The surface covered here is an exposed β-strand edge, the sheet beside it and the neighbouring helices of a UbiC transcription regulator-associated domain-containing protein from Companilactobacillus paralimentarius. A 76-residue minibinder lays its helix across this surface and pairs its third strand with the target's edge strand. All structures are computed, and each outcome reflects a predicted interface score, not a measured affinity.

Target sequence: MNLETAREVPSLIKKQLQLRGDESLWKLERLRLGNGEPLTHEEIYLQKRFVPDLTKENAATSLFKMIEKNISIAYASQELEAVILEGKVSELLKSKPGEPTFLAHTTSYSADGYPVLHDESYYRSDKYSFHNILYRHH

Starting binder: GYRLDFVVTPIENGYRLDVTVTGIDPDEDLTAYADSIEDAIREAAEIAPRLALRVMRERGIAPEDLRVFVDVRILN

Computed backbone of the complex, before any changes:
Amino acid sequence: MNLETAREVPSLIKKQLQLRGDESLWKLERLRLGNGEPLTHEEIYLQKRFVPDLTKENAATSLFKMIEKNISIAYASQELEAVILEGKVSELLKSKPGEPTFLAHTTSYSADGYPVLHDESYYRSDKYSFHNILYRHH
Amino acid sequence: GYRLDFVVTPIENGYRLDVTVTGIDPDEDLTAYADSIEDAIREAAEIAPRLALRVMRERGIAPEDLRVFVDVRILN
């Protein structure tokens, strides 16, 4: 778990968040576990003005609750791609070298279409499971 | 490509996700549940890879050739 002021924001993320260039951003990194095993590595960017009171503690458990005090999330758009993990993220996920994972690029928006946060998340394909109940409707 | 459309509706004890999957042979409308908006968005990102893996296995598509798009709408 890491929370810091973003110092070098990739140009793609600046574009996705529609930044003017002078905004102060949080950068949040989270490793999500399932039964003690790494499942997901998240890298999240959002403007500090949406969550000025963000801390490592509430960012780990309550990020969207903190955001929703100031701005409501109305929709999200995601694109998934398969990637081969190497380096730091692969080590954090305890994945086997060369195994494909899914990278999800997610932008979450207010009802007015304003981008509120952007999430780059890596999902471990060999350990992933559904934890919900699915009902089929015909 | 393949597309998943999620409509997230508040219910008494959380949120219901109604999922429409486009581009996979059987028409399927799926239902899932989440405890929070954050969890609903995460469940959407978790459901999509599982469906993608099923399609890749059934149709022999390499992972790098798969294109999956997900939209999540959250209702009041």

Changes are always in the binder. Each step is made on the baseline, the best design so far, and compared with it.

Step 1 is D27N+T31I. Binder Asp27 only grazes target His138, while Thr31 rests on target Tyr135, pairs with its backbone and hydrogen-bonds to His137. Predicted binding is essentially unchanged, and the baseline stays. Ile31 instead pairs with the backbone of target Leu134 and leans on Arg136, and binder Asp29 gains hydrogen bonds to the same tail. One set of contacts seems to substitute for another.

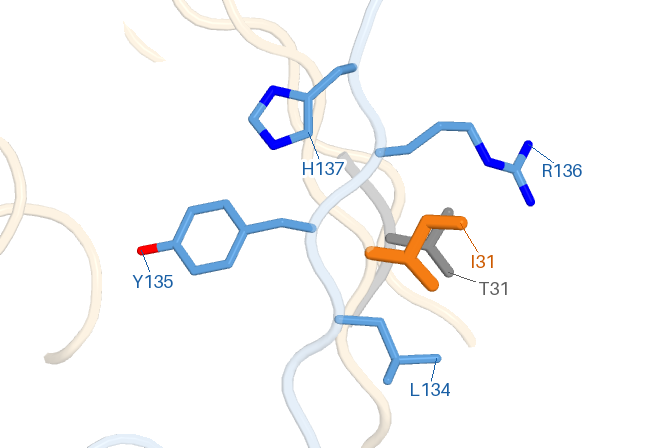
T31I near target Leu134, Tyr135, Arg136 and His137, with the old side chain gray, the new one orange and target residues blue. In every panel, a dashed line is a polar contact in that particular model; the text counts only contacts that most of the models share.

Step 2 makes E43Q+I74V. Binder Glu43 hydrogen-bonds to target Asn132, and Ile74 sits against target Ile73 and Ala74 at the end of the strand pairing. The pair is predicted to weaken binding. Gln43 finds no lasting partner, and Val74 keeps the backbone pairing but no longer reaches Ile73. Either the lost hydrogen bond or the thinner hydrophobic cover could be responsible.

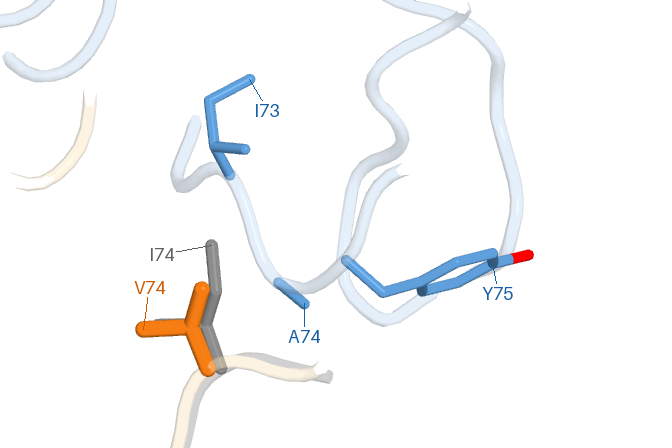
I74V beside target Ile73, Ala74 and Tyr75.

In step 3, A48G+F69L alters a helix residue touching target Leu80 and a strand residue lying against target Glu79. The variant is inferior by the score, and the model cannot place it reliably. Glycine may loosen the helix, and leucine offers less flat surface than phenylalanine, but the effects cannot be separated.

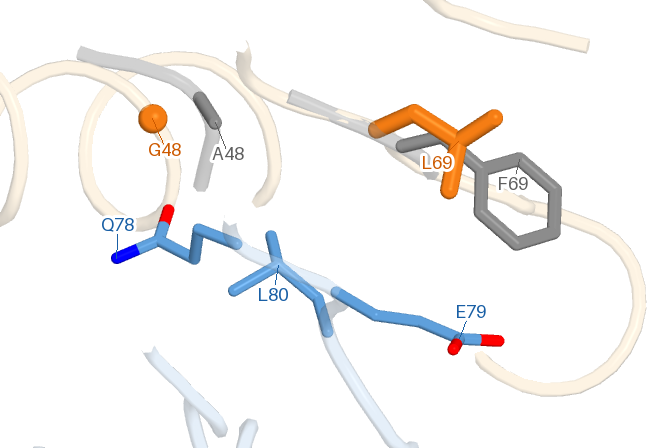
A48G and F69L with target Gln78, Glu79 and Leu80.

Step 4, A44V+A45I, replaces neighbouring alanines in the binder helix. Ala44 brushes target Gln78, and Ala45 contacts target Tyr123. This is predicted to destabilize the complex severely, and no dependable binding geometry emerges. Both new residues are β-branched, which suits a helix poorly and may crowd its close approach to the sheet.

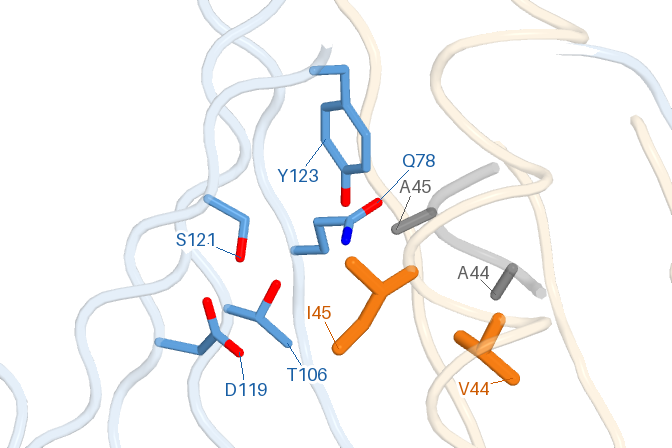
A44V and A45I facing target Gln78, Thr106 and Tyr123.

Step 5 tries I37D+E38D. Both original residues lie against target Phe64, and Glu38 also forms a salt bridge with target Arg30. Predicted binding is reduced. Asp37 makes only a backbone hydrogen bond with target Lys65, and Asp38 holds no stable contact. Short, charged side chains probably cover the aromatic ring poorly, and the salt bridge is gone too.

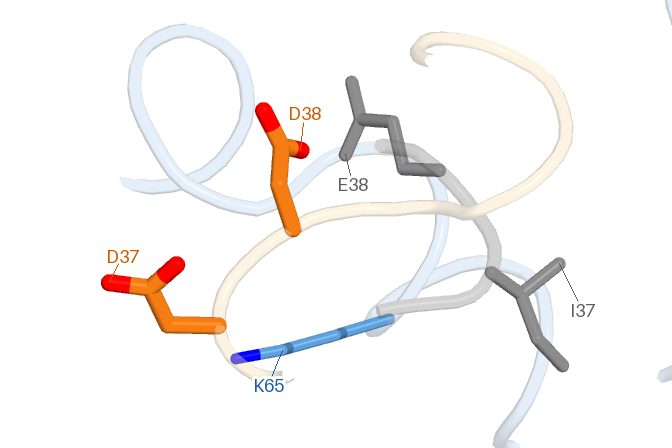
I37D and E38D near target Lys65, with the old binder laid onto the new pose.

Step 6 introduces R50I+R73Y. In the helix, Arg50 lies along target Tyr128 and hydrogen-bonds to its backbone; in the strand, Arg73 hardly reaches target Ala74 and Tyr75. The result is predicted to strengthen binding and becomes the baseline. Ile50 keeps the Tyr128 contact without the hydrogen bond. Tyr73 settles against target Tyr75, which binder Asp71 now also touches and hydrogen-bonds to, while Thr31 lets go of target His137. The new aromatic contact is a plausible source of the gain, though neither change is tested alone.

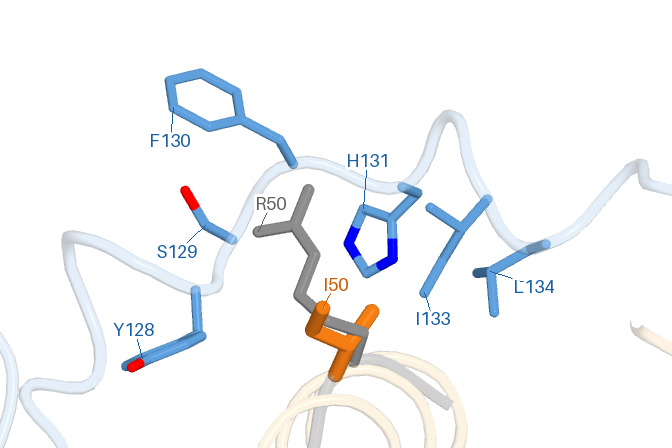
R50I among target Tyr128, Phe130, Ile133 and Leu134.

Step 7 is A45L+I74L, at the binder's contacts with target Tyr123 and with target Ile73 and Ala74, respectively. The combination is expected to hurt. Leu74 keeps its partners, but Leu45 presses on target Gln78 and Thr106, and the binder shifts. Its Ile41 leaves target Ala76, and its Arg42 loses a salt bridge to target Glu42. The leucine at 45 may be wedging the helix out of position.

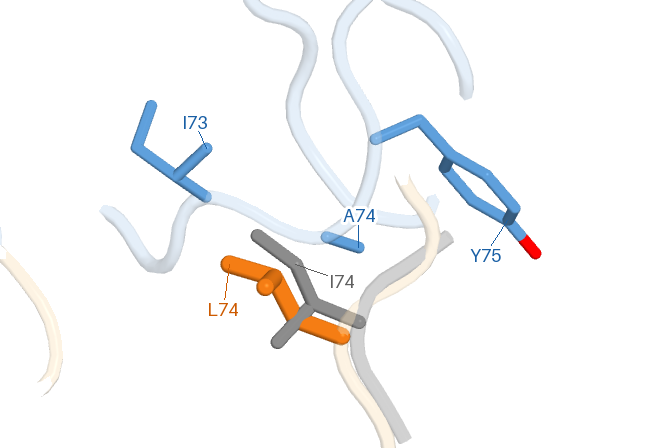
I74L next to target Ile73, Ala74 and Tyr75.

Step 8 trims two helix residues with I50V+L51A. Ile50 touches target Tyr128, whereas Leu51 has no regular partner on the target. Predicted binding holds about level, so the baseline is retained. Val50 contacts target Tyr128, Ser129, Phe130 and Ile133, and Ala51 stays clear. The longer side chains appear dispensable, and the wider spread of contacts brings no evident benefit.

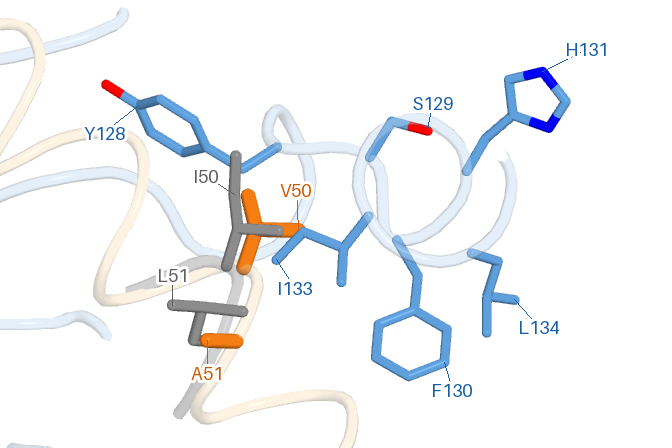
I50V and L51A near target Tyr128, Ser129, Phe130 and Ile133.

In step 9, E46D+D71E exchanges the lengths of two acids. Binder Glu46 rests on target Tyr123 and Tyr128, and Asp71 touches and hydrogen-bonds to target Tyr75. The exchange is predicted to destabilize the complex. Asp46 gains a salt bridge to target Arg32 and a hydrogen bond to Tyr123, while Glu71 turns to target Ser77. Binder Tyr73 comes off Tyr75, and Arg42 again parts from target Glu42. The new polar contacts apparently fail to repay those losses.

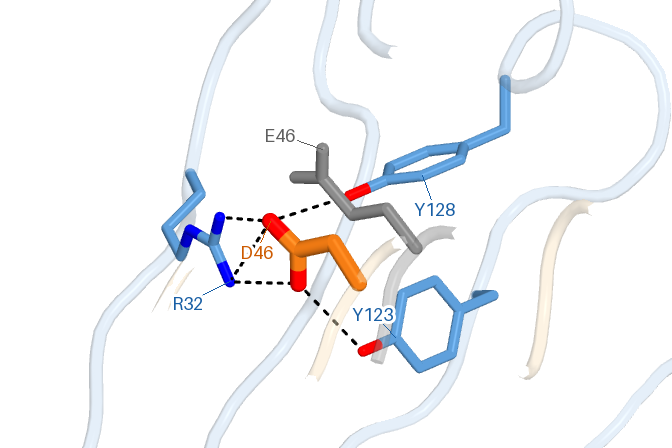
E46D with target Arg32, Tyr123 and Tyr128.

Step 10 combines E38D+R54K. Glu38 bridges to target Arg30 and touches Phe64; Arg54 has no persistent contact with the target. By the score, the variant is inferior. Asp38 still meets Phe64 but loses the salt bridge, and Lys54 remains free. The likeliest reading is that aspartate has the charge for Arg30 but lacks the reach.

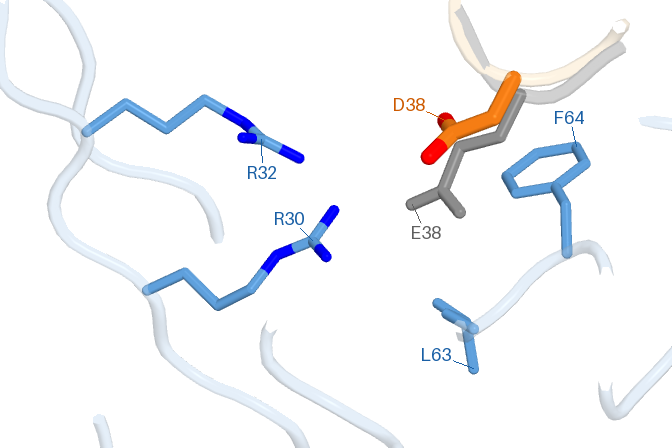
E38D near target Arg30, Arg32 and Phe64.

Step 11 is D29E+E38N. Binder Asp29, in a loop, lies against target His138, and Glu38 has its Arg30 and Phe64 contacts. Predicted binding is sharply reduced, with no trustworthy placement of the binder. Asparagine lacks both the length and the charge of glutamate, which fits the aspartate results, although the loop change may contribute.

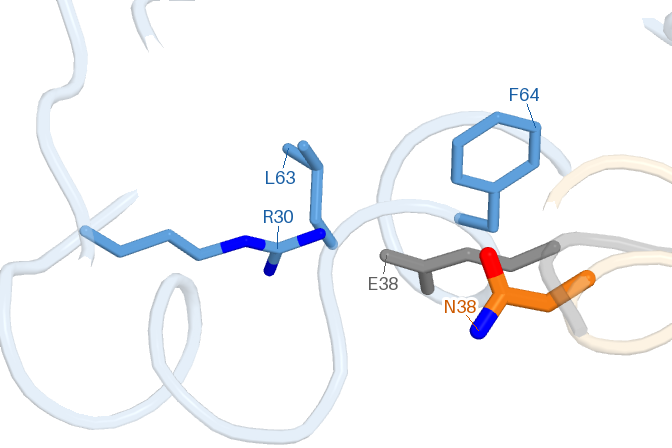
E38N beside target Arg30, Leu63 and Phe64.

Step 12 makes A44R+L53A in the helix, where Ala44 skims target Gln78 and Leu53 contacts target Phe102. The pair is expected to hurt badly, and the modelled position is too uncertain to read contacts from. Alanine probably leaves Phe102 less covered, and arginine may not fit at 44. Either could be enough.

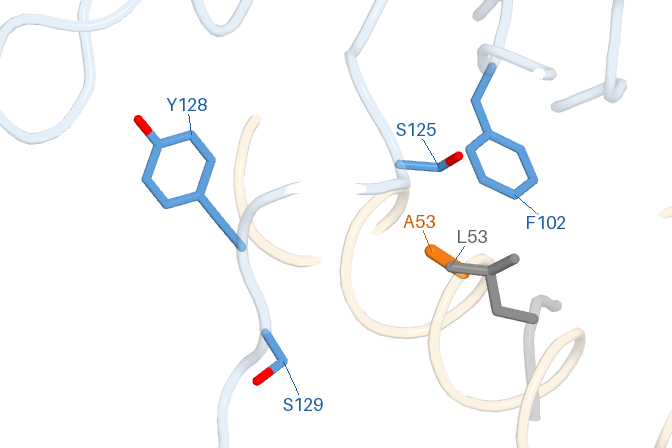
L53A near target Phe102, Ser125 and Tyr128.

Step 13, P49M+I50P, moves a proline one place along the binder helix. Pro49 sits on target Leu80 and Phe102, and Ile50 on target Tyr128. Predicted binding is greatly improved, and this design is the new baseline. Met49 spans target Phe102 and Tyr123, binder Val70 picks up Leu80, and Pro50 has no consistent contact at this stage. A long, flexible hydrophobic side chain likely fills the space between the rings well, but relocating the proline may also reshape the helix favorably.

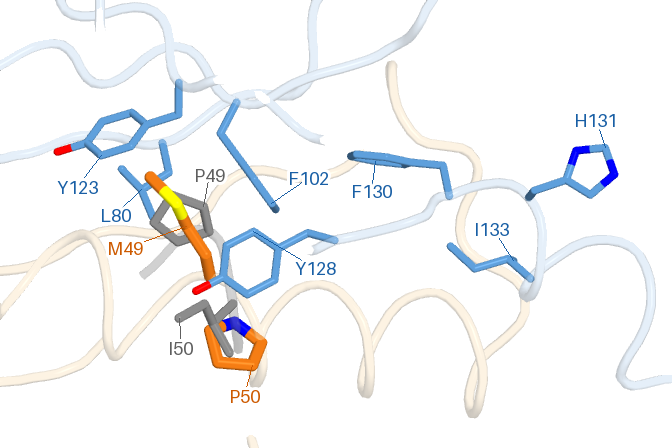
P49M and I50P with target Leu80, Phe102, Tyr123 and Ile133.

Step 14 tests A45Q+Y73W. Ala45 now only grazes target Gln78, Leu80 and Tyr123, and Tyr73 lies on target Tyr75. Predicted binding is about the same, and neither change is kept. Gln45 hydrogen-bonds to target Gln78, Thr106 and Tyr123, while Trp73 keeps the ring contact. Position 45 can thus hold a larger side chain in this baseline, perhaps because glutamine suits the polar surroundings. The cost of burying its amide may cancel the new bonds.

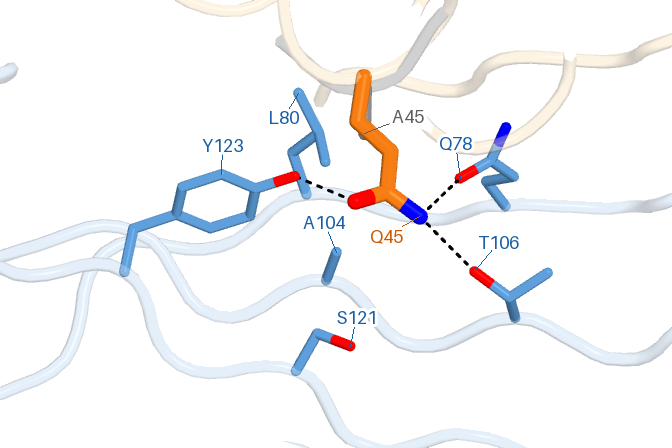
A45Q among target Gln78, Ala104, Thr106 and Tyr123.

Step 15 is T31E+S36A, at two helix positions with no stable target contact in this baseline. It is predicted to stabilize the complex and is adopted as the baseline. Glu31 forms a salt bridge with target Lys65, and binder Leu30 comes to rest on target Lys65, Glu68 and Lys69. The charge pair probably anchors the start of the helix. Ala36 touches nothing on the target but may help by favoring helical structure.

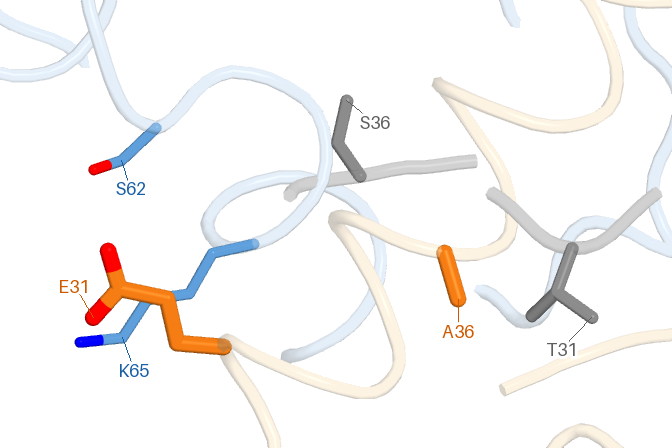
T31E and S36A near target Ser62 and Lys65, with the old binder laid onto the new pose.

Step 16 applies E31Q+M49E. Glu31 pairs with target Lys65, and Met49 here contacts target Leu80, Phe102 and Tyr123. The variant is predicted to weaken binding greatly, and the model settles on no reliable complex. Glutamine cannot keep the salt bridge, and glutamate would put a charge into a hydrophobic patch. Both are likely costs, in unknown proportion.

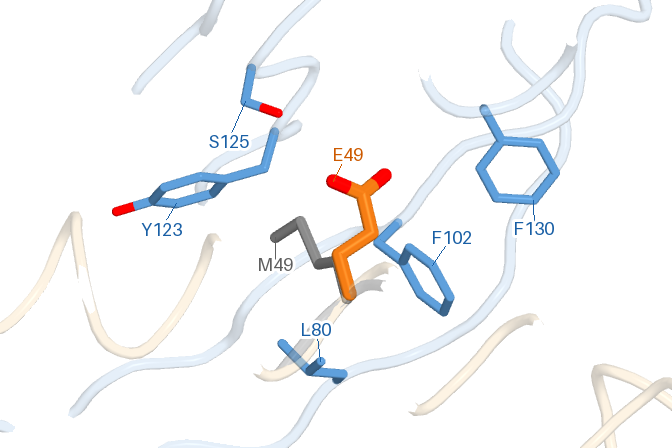
M49E with target Leu80, Phe102 and Tyr123, the variant laid onto the earlier design's pose.

The best design overall comes from step 15 and carries T31E+S36A+P49M+I50P+R73Y, where position 50 was originally arginine. It is far superior to the start by the score, and its interface is predicted with confidence.

Final binder: GYRLDFVVTPIENGYRLDVTVTGIDPDEDLEAYADAIEDAIREAAEIAMPLALRVMRERGIAPEDLRVFVDVYILN

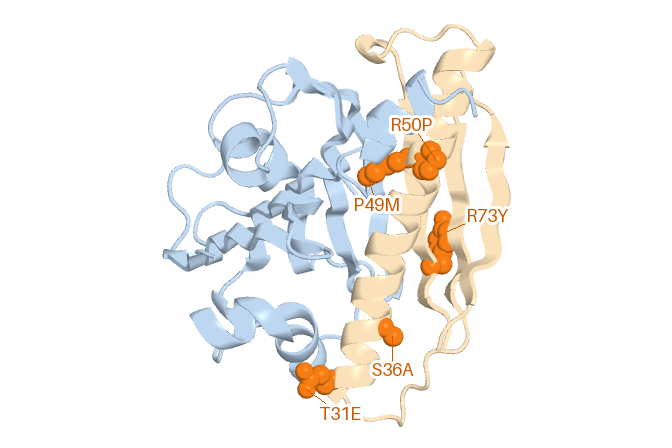
The final complex, with the target pale blue, the binder pale orange and side chains that differ from the start as orange spheres.

For this target, the predictions favor a strand that pairs through binder Val68, Val70, Val72 and Ile74 with the backbone of target Leu80, Gln78, Ala76 and Ala74. Along it, they favor an aromatic residue at 73 and aspartate at 71, both facing target Tyr75, and retaining Phe69 and Ile74. On the helix, they favor hydrophobic side chains: Met49 and Leu53 over the patch around target Phe102, Pro50 by Ile133, and Ile37 and Ile41 on Phe64. Glutamates at 31 and 38 supply the charge and reach for target Lys65 and Arg30, while binder Arg42 pairs with target Glu42.

Since every step pairs two changes, advice on single positions remains an inference. The predictions argue against shortening or neutralizing Glu38, placing charge at 37 or 49, trimming Leu53, enlarging Ala44, and putting branched hydrophobic residues at 45. They also suggest that extra hydrogen bonds alone offer little, especially if established contacts are displaced.